Target, the mitochondrial 10 kDa heat shock protein: MAARAFKKFLPLFDRVLVERLAAETVTKGGIMLPEKSQGKVLQATVVAIGEGARGKTGDIQPVSVKVGDKILLPEYGGTKVVLEDKDYFLFRDGDILGKYVD

Starting design, a 91-residue minibinder: MSKKERRKQRKIFYKLAKKLILKYYDKEDYKEVKEFLEKYKGKSRKELIKILGKKYVKVYLKQYPDDVDKEELEDFFEAMAEFFIEIVEKQ

Predicted complex (target, then binder):
């Protein structure tokens, strides 16, 4: 029996759990975009983080992002995690391309 | 919860932990567990499982402080620790 204490996913080591932003399907004028024009969404929001991983020198390298950050993902990679019928993705911190700052 | 029920829950948690670890983590991640084992050389396997499991519970509650079933968290993360230790020791 899965315990209700496991409704959340805790990434370990240098892993970061993210939720991709929704694709835009309608123009400003209300016209539906064709499927061909809907690219893969590479922007995501960080929903959970690991504490980091030990580097070659033995130092703990914390992940570079925090919960709530908007980030840019690589075109490929990541592992899908399904929680309560919603898709999330698990990436290594080092594979994240960047974060948006104010 | 009875002894029998807790033993059954622990077997379920170990199977789940094994599946999760093998799906999401790899040899680079096992390096951290290997260093943990060397740091605590001389402790029994049962002690190591509890120490590492408590570490994971602490990290979990820091990120999800409103999760309240501490006993289940301990059981699950000890099962995770047990499998991590087993995988590293078999190398």
């Amino acid at each position: 029996m899965a315990a209700r204490a496991f409704k959340k996913f805790l990434p370990l080591f240098d892993r970061v759990l993210v939720e991709r932003l929704a694709a835009e399907t309608v123009t400003k004028g209300g016209i539906m975009l064709p499927e061909k024009s809907q690219g893969k969404v590479l922007q995501a929001t960080v929903v959970a983080i690991g504490e980091g991983a030990r580097g070659k020198t033995g130092d703990i390298q914390p992940v570079s992002v925090k919960v709530g950050d908007k980030i840019l993902l690589p075109e490929y990679g990541g592992t899908k995690v399904v929680l309560e019928d919603k898709d999330y993705f698990l990436f290594r911190d080092g594979d994240i391309l960047g974060k948006y700052v104010d | 919860m009875s002894k029998k029920e807790r033993r059954k829950q622990r077997k379920i948690f170990y199977k789940l932990a094994k599946k999760l670890i093998l799906k999401y983590y790899d040899k680079e991640d096992y390096k951290e567990v290997k260093e943990f084992l060397e740091k605590y050389k001389g402790k029994s396997r049962k002690e190591l499982i509890k120490i590492l499991g408590k570490k994971y519970v602490k990290v979990y509650l820091k990120q999800y402080p409103d999760d309240v079933d501490k006993e289940e968290l301990e059981d699950f993360f000890e099962a995770m620790a047990e499998f991590f230790i087993e995988i590293v020791e078999k190398q």

The site centres on a target loop that presents hydrophobic Phe9, Leu10, Leu12 and Phe13. Around it lie the target's charged Asp14, Arg15, Glu51, Arg54 and Arg92, a strand surface formed by Thr79, Val81 and Leu90, and a short helix bearing Phe6.

All structures and outcomes here are computed predictions, untested by experiment. Each step makes one or more swaps in the reference, the best binder so far, which is initially the starting design.

## Step 1: Asp26

Determine whether swapping aspartate 26 to threonine retains, exceeds or falls short of the reference's binding.

Prediction: It falls short, and the swap is dropped. In a binder loop, Asp26 forms a salt bridge with target Arg92. Neutral threonine cannot pair charges this way, which probably explains the loss, although the variant has no reliable pose to confirm it.

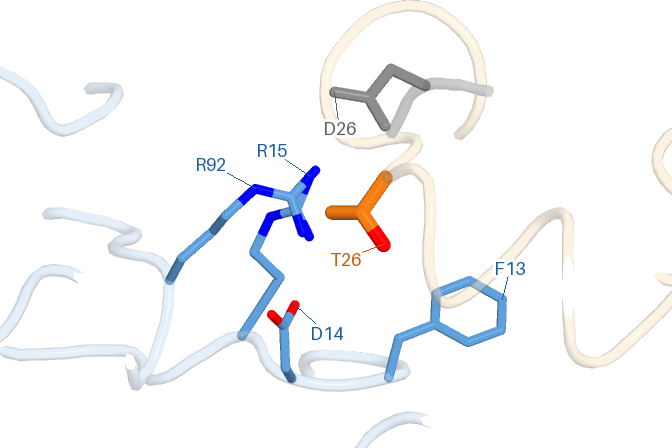
Aspartate 26 (gray) to threonine (orange), overlaid on the reference pose, with target Phe13, Asp14, Arg15 and Arg92 in blue. Each close-up shows one of several predicted models, with close polar atoms joined by dashes; the text follows the consensus of the predictions, so the two can differ.

## Step 2: Phe76

Does swapping phenylalanine 76 to serine hurt binding?

Prediction: No, binding is essentially unchanged, and the reference stays. Phe76, in binder helix 4, only grazes target Phe6, whereas serine packs against it. Elsewhere, binder Tyr60 gains contact with target Lys8, while binder Asp29 loses its salt bridge to target Arg92. These changes may offset one another.

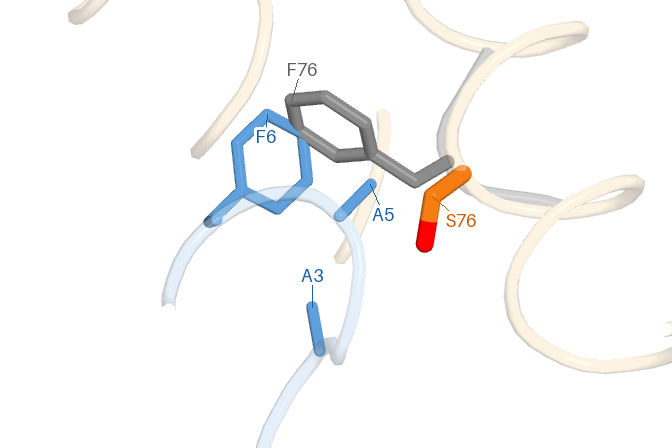
Phenylalanine 76 to serine, with target Ala3, Ala5 and Phe6.

## Step 3: Tyr24

Characterise the effect of tyrosine 24 to asparagine on binding.

Prediction: Unfavourable; binding suffers, so Tyr24 stays. From binder helix 1, it rests on target Phe9, Thr79, Val81 and Leu90, and its backbone hydrogen-bonds to target Arg15. The variant's placement is uncertain, but asparagine seems too small and polar to cover this largely hydrophobic patch.

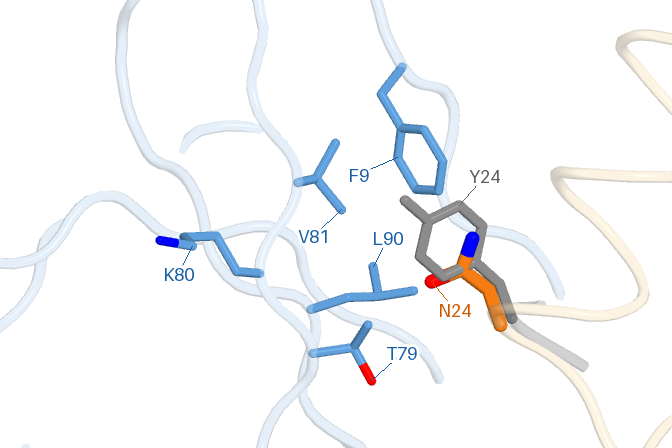
Tyrosine 24 to asparagine, with target Phe9, Thr79, Val81 and Leu90.

## Step 4: Tyr25

Determine whether tyrosine 25 to phenylalanine retains, exceeds or falls short of the reference's binding.

Prediction: It falls far short and is discarded. Tyr25, in a binder loop, lies against target Leu12, Phe13 and Arg15 and hydrogen-bonds to the backbone of that leucine. Phenylalanine lacks only the hydroxyl, yet no dependable pose emerges, suggesting that this hydrogen bond helps anchor the binder.

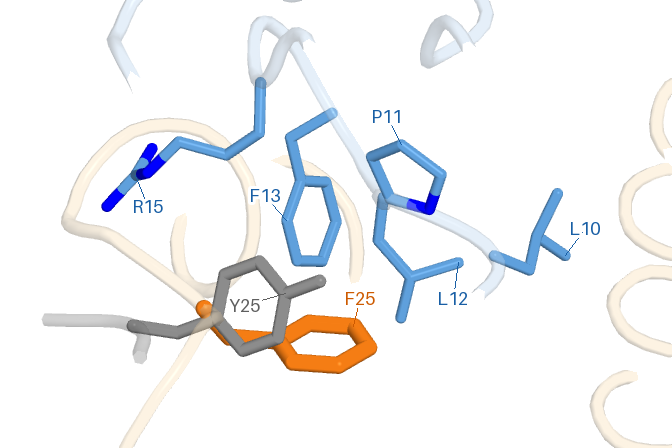
Tyrosine 25 to phenylalanine, overlaid on the reference pose, with target Leu12, Phe13 and Arg15.

## Step 5: Val59 and Tyr60

Does valine 59 to arginine, together with tyrosine 60 to phenylalanine, hurt binding?

Prediction: Yes, severely, and neither is kept. Both original residues sit in binder helix 3 against target Leu10, with Val59 also touching target Glu51. Arginine might pair with that glutamate but could crowd the leucine, while phenylalanine removes a hydroxyl. The variant cannot be placed reliably, and neither swap can be singled out.

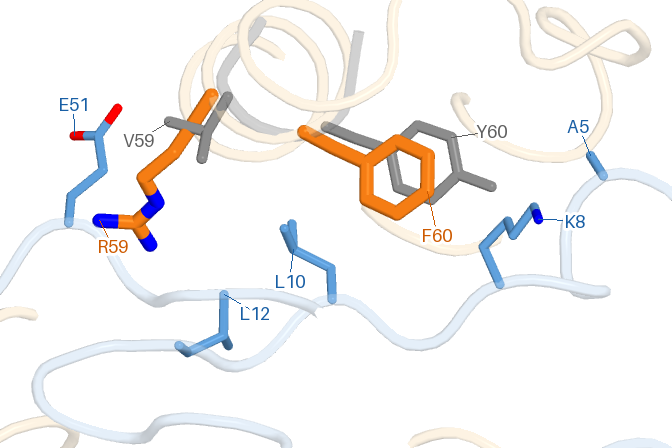
Valine 59 to arginine and tyrosine 60 to phenylalanine, overlaid on the reference pose, with target Lys8, Leu10 and Glu51.

## Step 6: Met80

Characterise the effect of methionine 80 to tryptophan on binding.

Prediction: Strongly unfavourable, so Met80 stays. This residue of binder helix 4 just brushes target Leu12, too little contact to explain the loss. The variant's pose is unresolved, but a bulky, rigid indole may not fit where flexible methionine does.

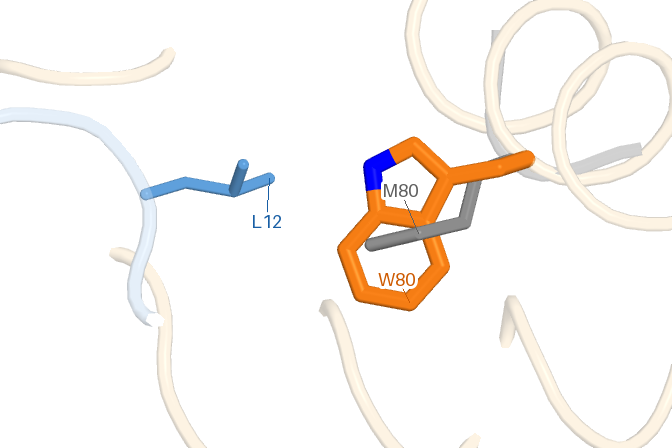
Methionine 80 to tryptophan, overlaid on the reference pose, with target Leu12.

## Step 7: Asp29

Determine whether aspartate 29 to tryptophan retains, exceeds or falls short of the reference's binding.

Prediction: It falls far short and is dropped. Asp29, in binder helix 2, touches target Phe13 and forms salt bridges with target Arg15 and Arg92, despite the like charge of target Asp14 nearby. Tryptophan yields no trustworthy pose, plausibly because it removes the arginines' charge partner and adds considerable bulk.

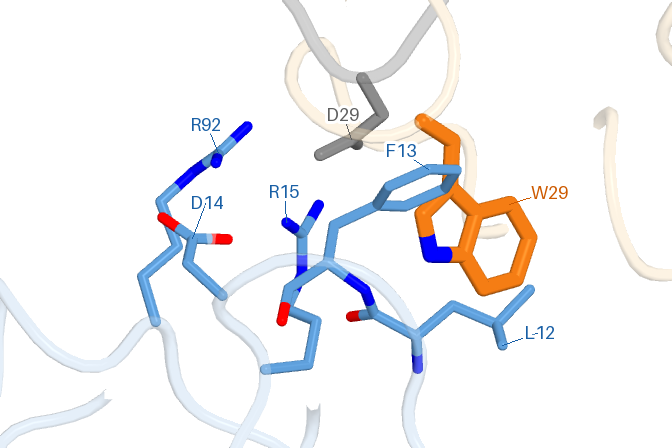
Aspartate 29 to tryptophan, overlaid on the reference pose, with target Phe13, Asp14, Arg15 and Arg92.

## Step 8: Leu73 and Phe84

Does leucine 73 to phenylalanine, together with phenylalanine 84 to glutamine, hurt binding?

Prediction: Yes, greatly, and the reference stands. In binder helix 4, Leu73 hardly reaches target Phe6, while Phe84 nestles against target Leu12 and Phe13. Putting a polar amide beside those hydrophobic side chains is a likely cost, but the new contacts are uncertain and either swap could contribute.

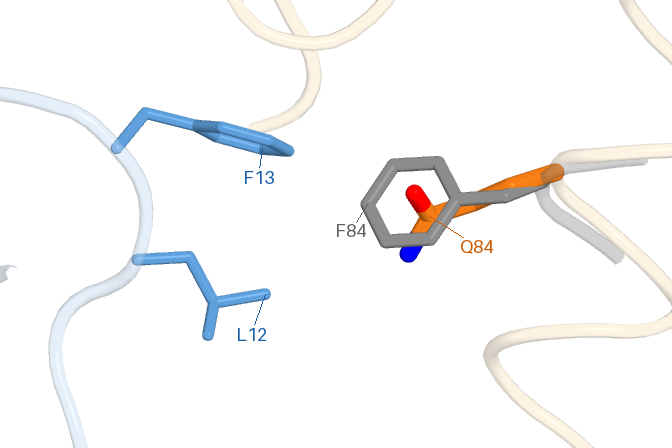
Phenylalanine 84 to glutamine, overlaid on the reference pose, with target Leu12 and Phe13.

## Step 9: Tyr24 and Asp29

Characterise the joint effect of tyrosine 24 to lysine and aspartate 29 to methionine.

Prediction: Unfavourable; binding suffers heavily, and both are discarded. The binder gives up its ring on the target's strand surface and an acid beside target Arg15 and Arg92. No convincing pose results. Both positions also fare poorly when changed alone, so each loss may matter here.

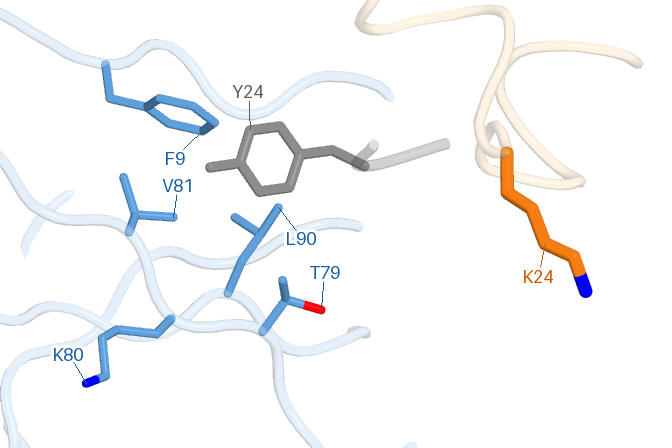
Tyrosine 24 to lysine, overlaid on the reference pose, with target Phe9, Thr79, Val81 and Leu90.

## Step 10: Glu72 and Leu73

Determine whether glutamate 72 to aspartate, with leucine 73 to glycine, retains, exceeds or falls short of the reference's binding.

Prediction: It falls far short, and neither is kept. Binder Glu72 only skims target Arg4, Ala5 and Phe6, and binder Leu73 skims that same phenylalanine. Such light contacts do not explain the result, and the variant's pose is uncertain. Glycine may destabilise binder helix 4, though its effect is not isolated.

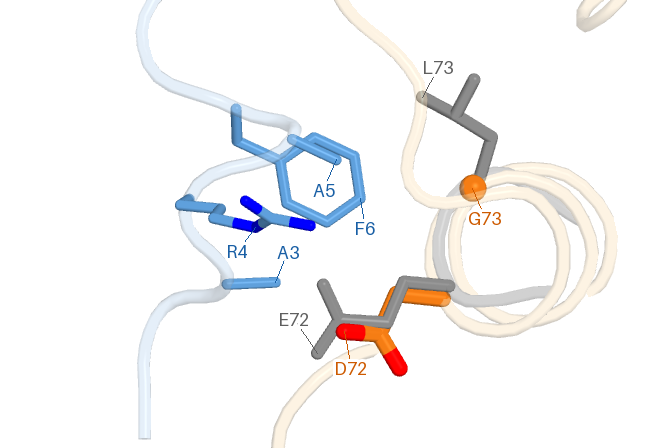
Glutamate 72 to aspartate and leucine 73 to glycine, overlaid on the reference pose, with target Arg4, Ala5 and Phe6.

## Step 11: Asp29 and Asp67

Does aspartate 29 to glutamine, together with aspartate 67 to methionine, hurt binding?

Prediction: Yes, badly, so both aspartates stay. Asp67, in a binder loop, scarcely meets target Ala5, whereas binder Asp29 pairs with target Arg15 and Arg92. No reliable pose is found. Losing the charge at position 29 fits every replacement tried there, although the swap at 67 may share the blame.

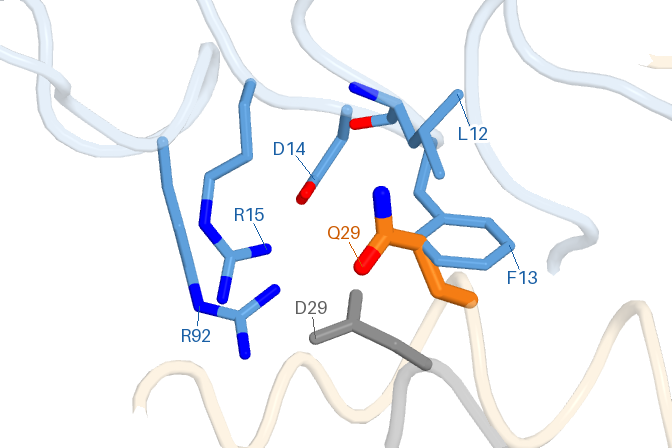
Aspartate 29 to glutamine, overlaid on the reference pose, with target Phe13, Asp14, Arg15 and Arg92.

## Step 12: Ile12 and Tyr60

Characterise the joint effect of isoleucine 12 to glutamate and tyrosine 60 to valine.

Prediction: Unfavourable; binding suffers, and the pair is dropped. Ile12, in binder helix 1, grazes target Met1, while binder Tyr60 covers target Leu10. Valine may be too short to supply that cover, or glutamate may unsettle the binder's own packing. The doubtful pose leaves this open.

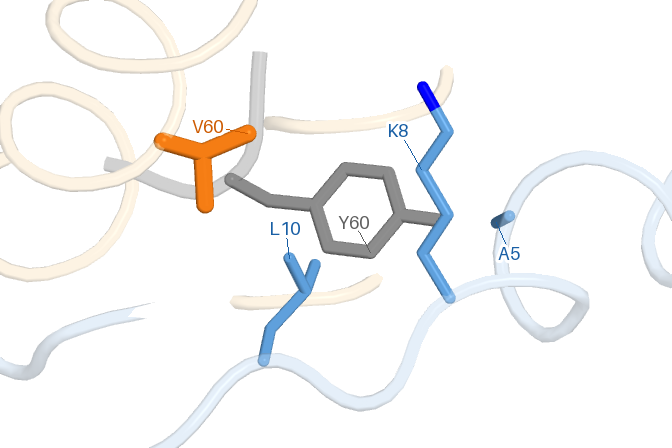
Tyrosine 60 to valine, with target Ala5, Lys8 and Leu10.

## Step 13: Glu32

Determine whether glutamate 32 to glutamine retains, exceeds or falls short of the reference's binding.

Prediction: It far exceeds it, and this variant becomes the reference. Glu32, in binder helix 2, rests on target Phe13. Glutamine keeps that contact, reaches target Ala53 and Arg54, and hydrogen-bonds to the latter's backbone. Binder Glu28 also gains packing and a salt bridge with target Arg92, and binder Val33 meets target Phe13. A neutral amide can donate hydrogen bonds and is easier to bury than a carboxylate, which may let this helix settle closer.

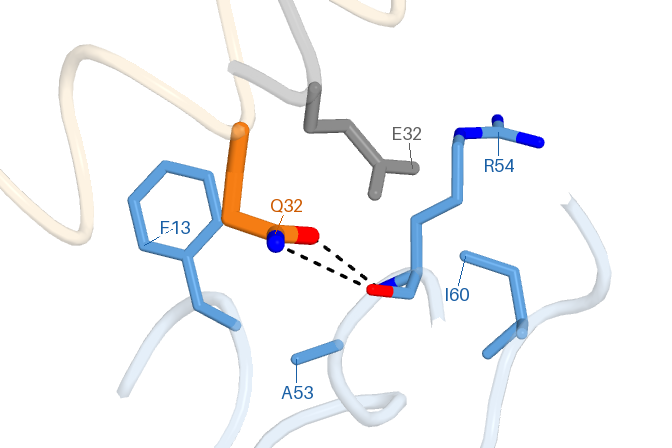
Glutamate 32 to glutamine, with target Phe13, Ala53, Arg54 and Ile60.

## Step 14: Glu28

Does swapping glutamate 28 to arginine hurt binding?

Prediction: No, binding is essentially unchanged, and Glu28 stays. From binder helix 2, arginine still touches target Arg92, but the salt bridge gives way to neighbouring like charges. Binder Phe13 gains contact with target Met1, while binder Gln63, Tyr64 and Phe76 lose packing on target Ala48, Leu10 and Phe6, respectively. This particular salt bridge appears dispensable.

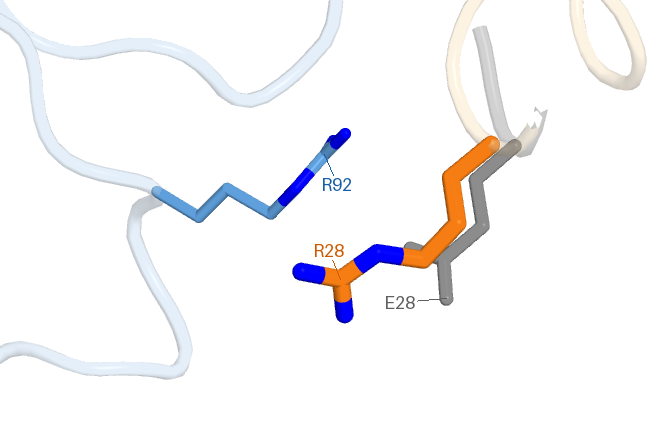
Glutamate 28 to arginine, with target Arg92.

## Step 15: Phe36

Characterise the effect of phenylalanine 36 to asparagine on binding.

Prediction: Neutral; binding is about the same, and the swap is not adopted. Phe36, in binder helix 2, only brushes target Arg54, whereas asparagine hydrogen-bonds to it. However, positively charged binder Lys55 now lies near that arginine, and binder Tyr64 loses contact with target Leu10, perhaps cancelling any gain.

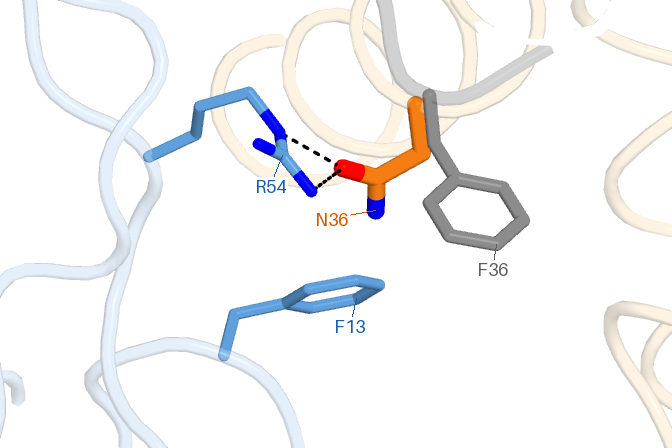
Phenylalanine 36 to asparagine, with target Phe13 and Arg54.

## Step 16: Lys39 and Tyr56

Determine whether lysine 39 to leucine, with tyrosine 56 to tryptophan, retains, exceeds or falls short of the reference's binding.

Prediction: It exceeds it, and both swaps enter the reference. Lys39, in binder helix 2, holds a positive charge near target Arg54; leucine removes that charge and makes only glancing contact. In binder helix 3, Tyr56 lies on target Leu12, while tryptophan also covers target Phe13 and hydrogen-bonds to target Glu51. Binder Lys55 gains packing on that glutamate, as does binder Phe13 on target Phe6. Reduced repulsion and broader aromatic cover may both help, but their shares cannot be separated.

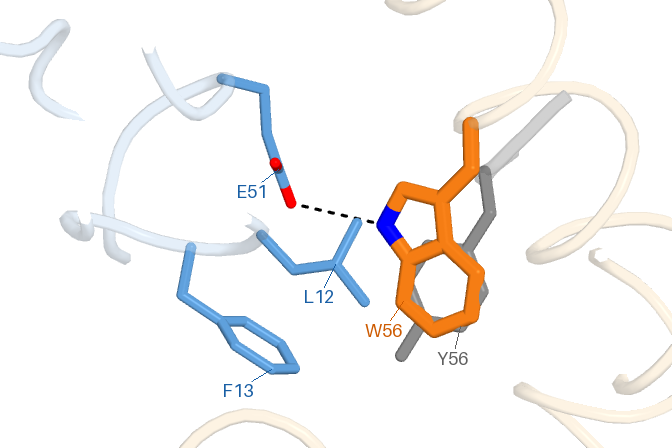
Tyrosine 56 to tryptophan, with target Leu12, Phe13 and Glu51.

## Step 17: Gln32 and Trp56

Does glutamine 32 to glutamate, together with tryptophan 56 to phenylalanine, hurt binding?

Prediction: Yes, greatly, and neither is kept. Binder Phe56 still covers target Leu12 and Phe13 but cannot hydrogen-bond to target Glu51, and binder Tyr64 loses its packing on target Phe9. Binder Glu32 preserves glutamine's contacts, including the backbone hydrogen bond, so contacts alone reveal no penalty there. A cost for burying its charge would agree with step 13, though either swap may contribute.

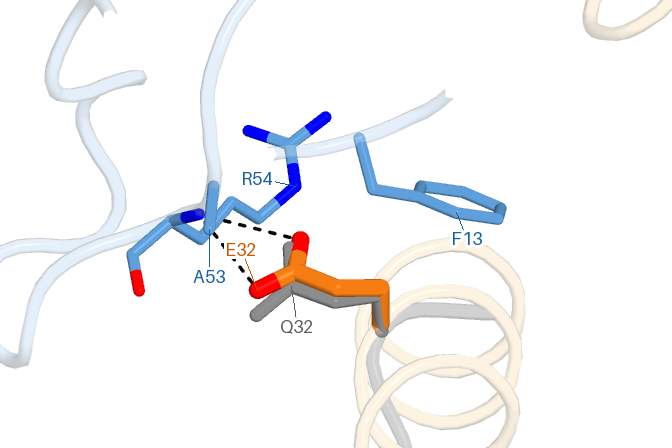
Glutamine 32 to glutamate, with target Phe13, Ala53 and Arg54.

## What the target wants

The best design combines glutamate 32 to glutamine, lysine 39 to leucine and tyrosine 56 to tryptophan, and is predicted to bind far better than the start.

Its sequence: MSKKERRKQRKIFYKLAKKLILKYYDKEDYKQVKEFLELYKGKSRKELIKILGKKWVKVYLKQYPDDVDKEELEDFFEAMAEFFIEIVEKQ

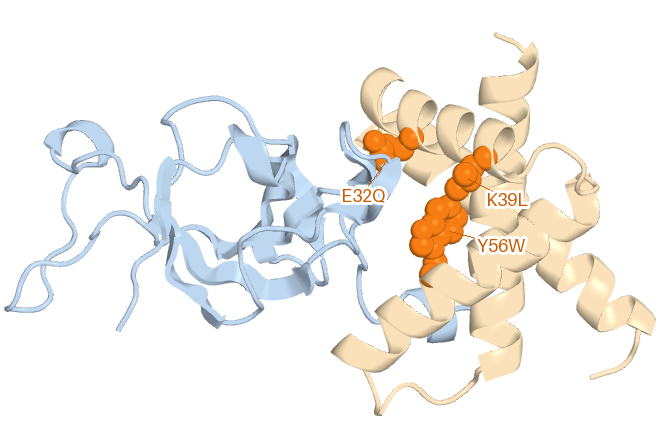
The whole final complex, with the target pale blue, the binder pale orange and side chains that differ from the start as orange spheres.

The predictions favour aromatic cover over the target's hydrophobic loop and strand surface, secured by hydrogen bonds. Single swaps give the clearest support to binder Tyr24 for its ring, Tyr25 for its hydroxyl, acidic Asp26 and Asp29 facing target Arg15 and Arg92, and a neutral amide at binder position 32. With less certainty, paired swaps favour tryptophan at binder position 56 alongside leucine at 39, and keeping Val59, Tyr60 and Phe84 against target Leu10, Leu12 and Phe13.

Binder positions 28, 36 and 76 tolerate the swaps tried. The predictions weigh against neutralising the acids at 26 and 29, restoring the charge at 32, removing the ring at 24 or the hydroxyl at 25, adding bulk at 80 and, more tentatively, placing glycine in helix 4.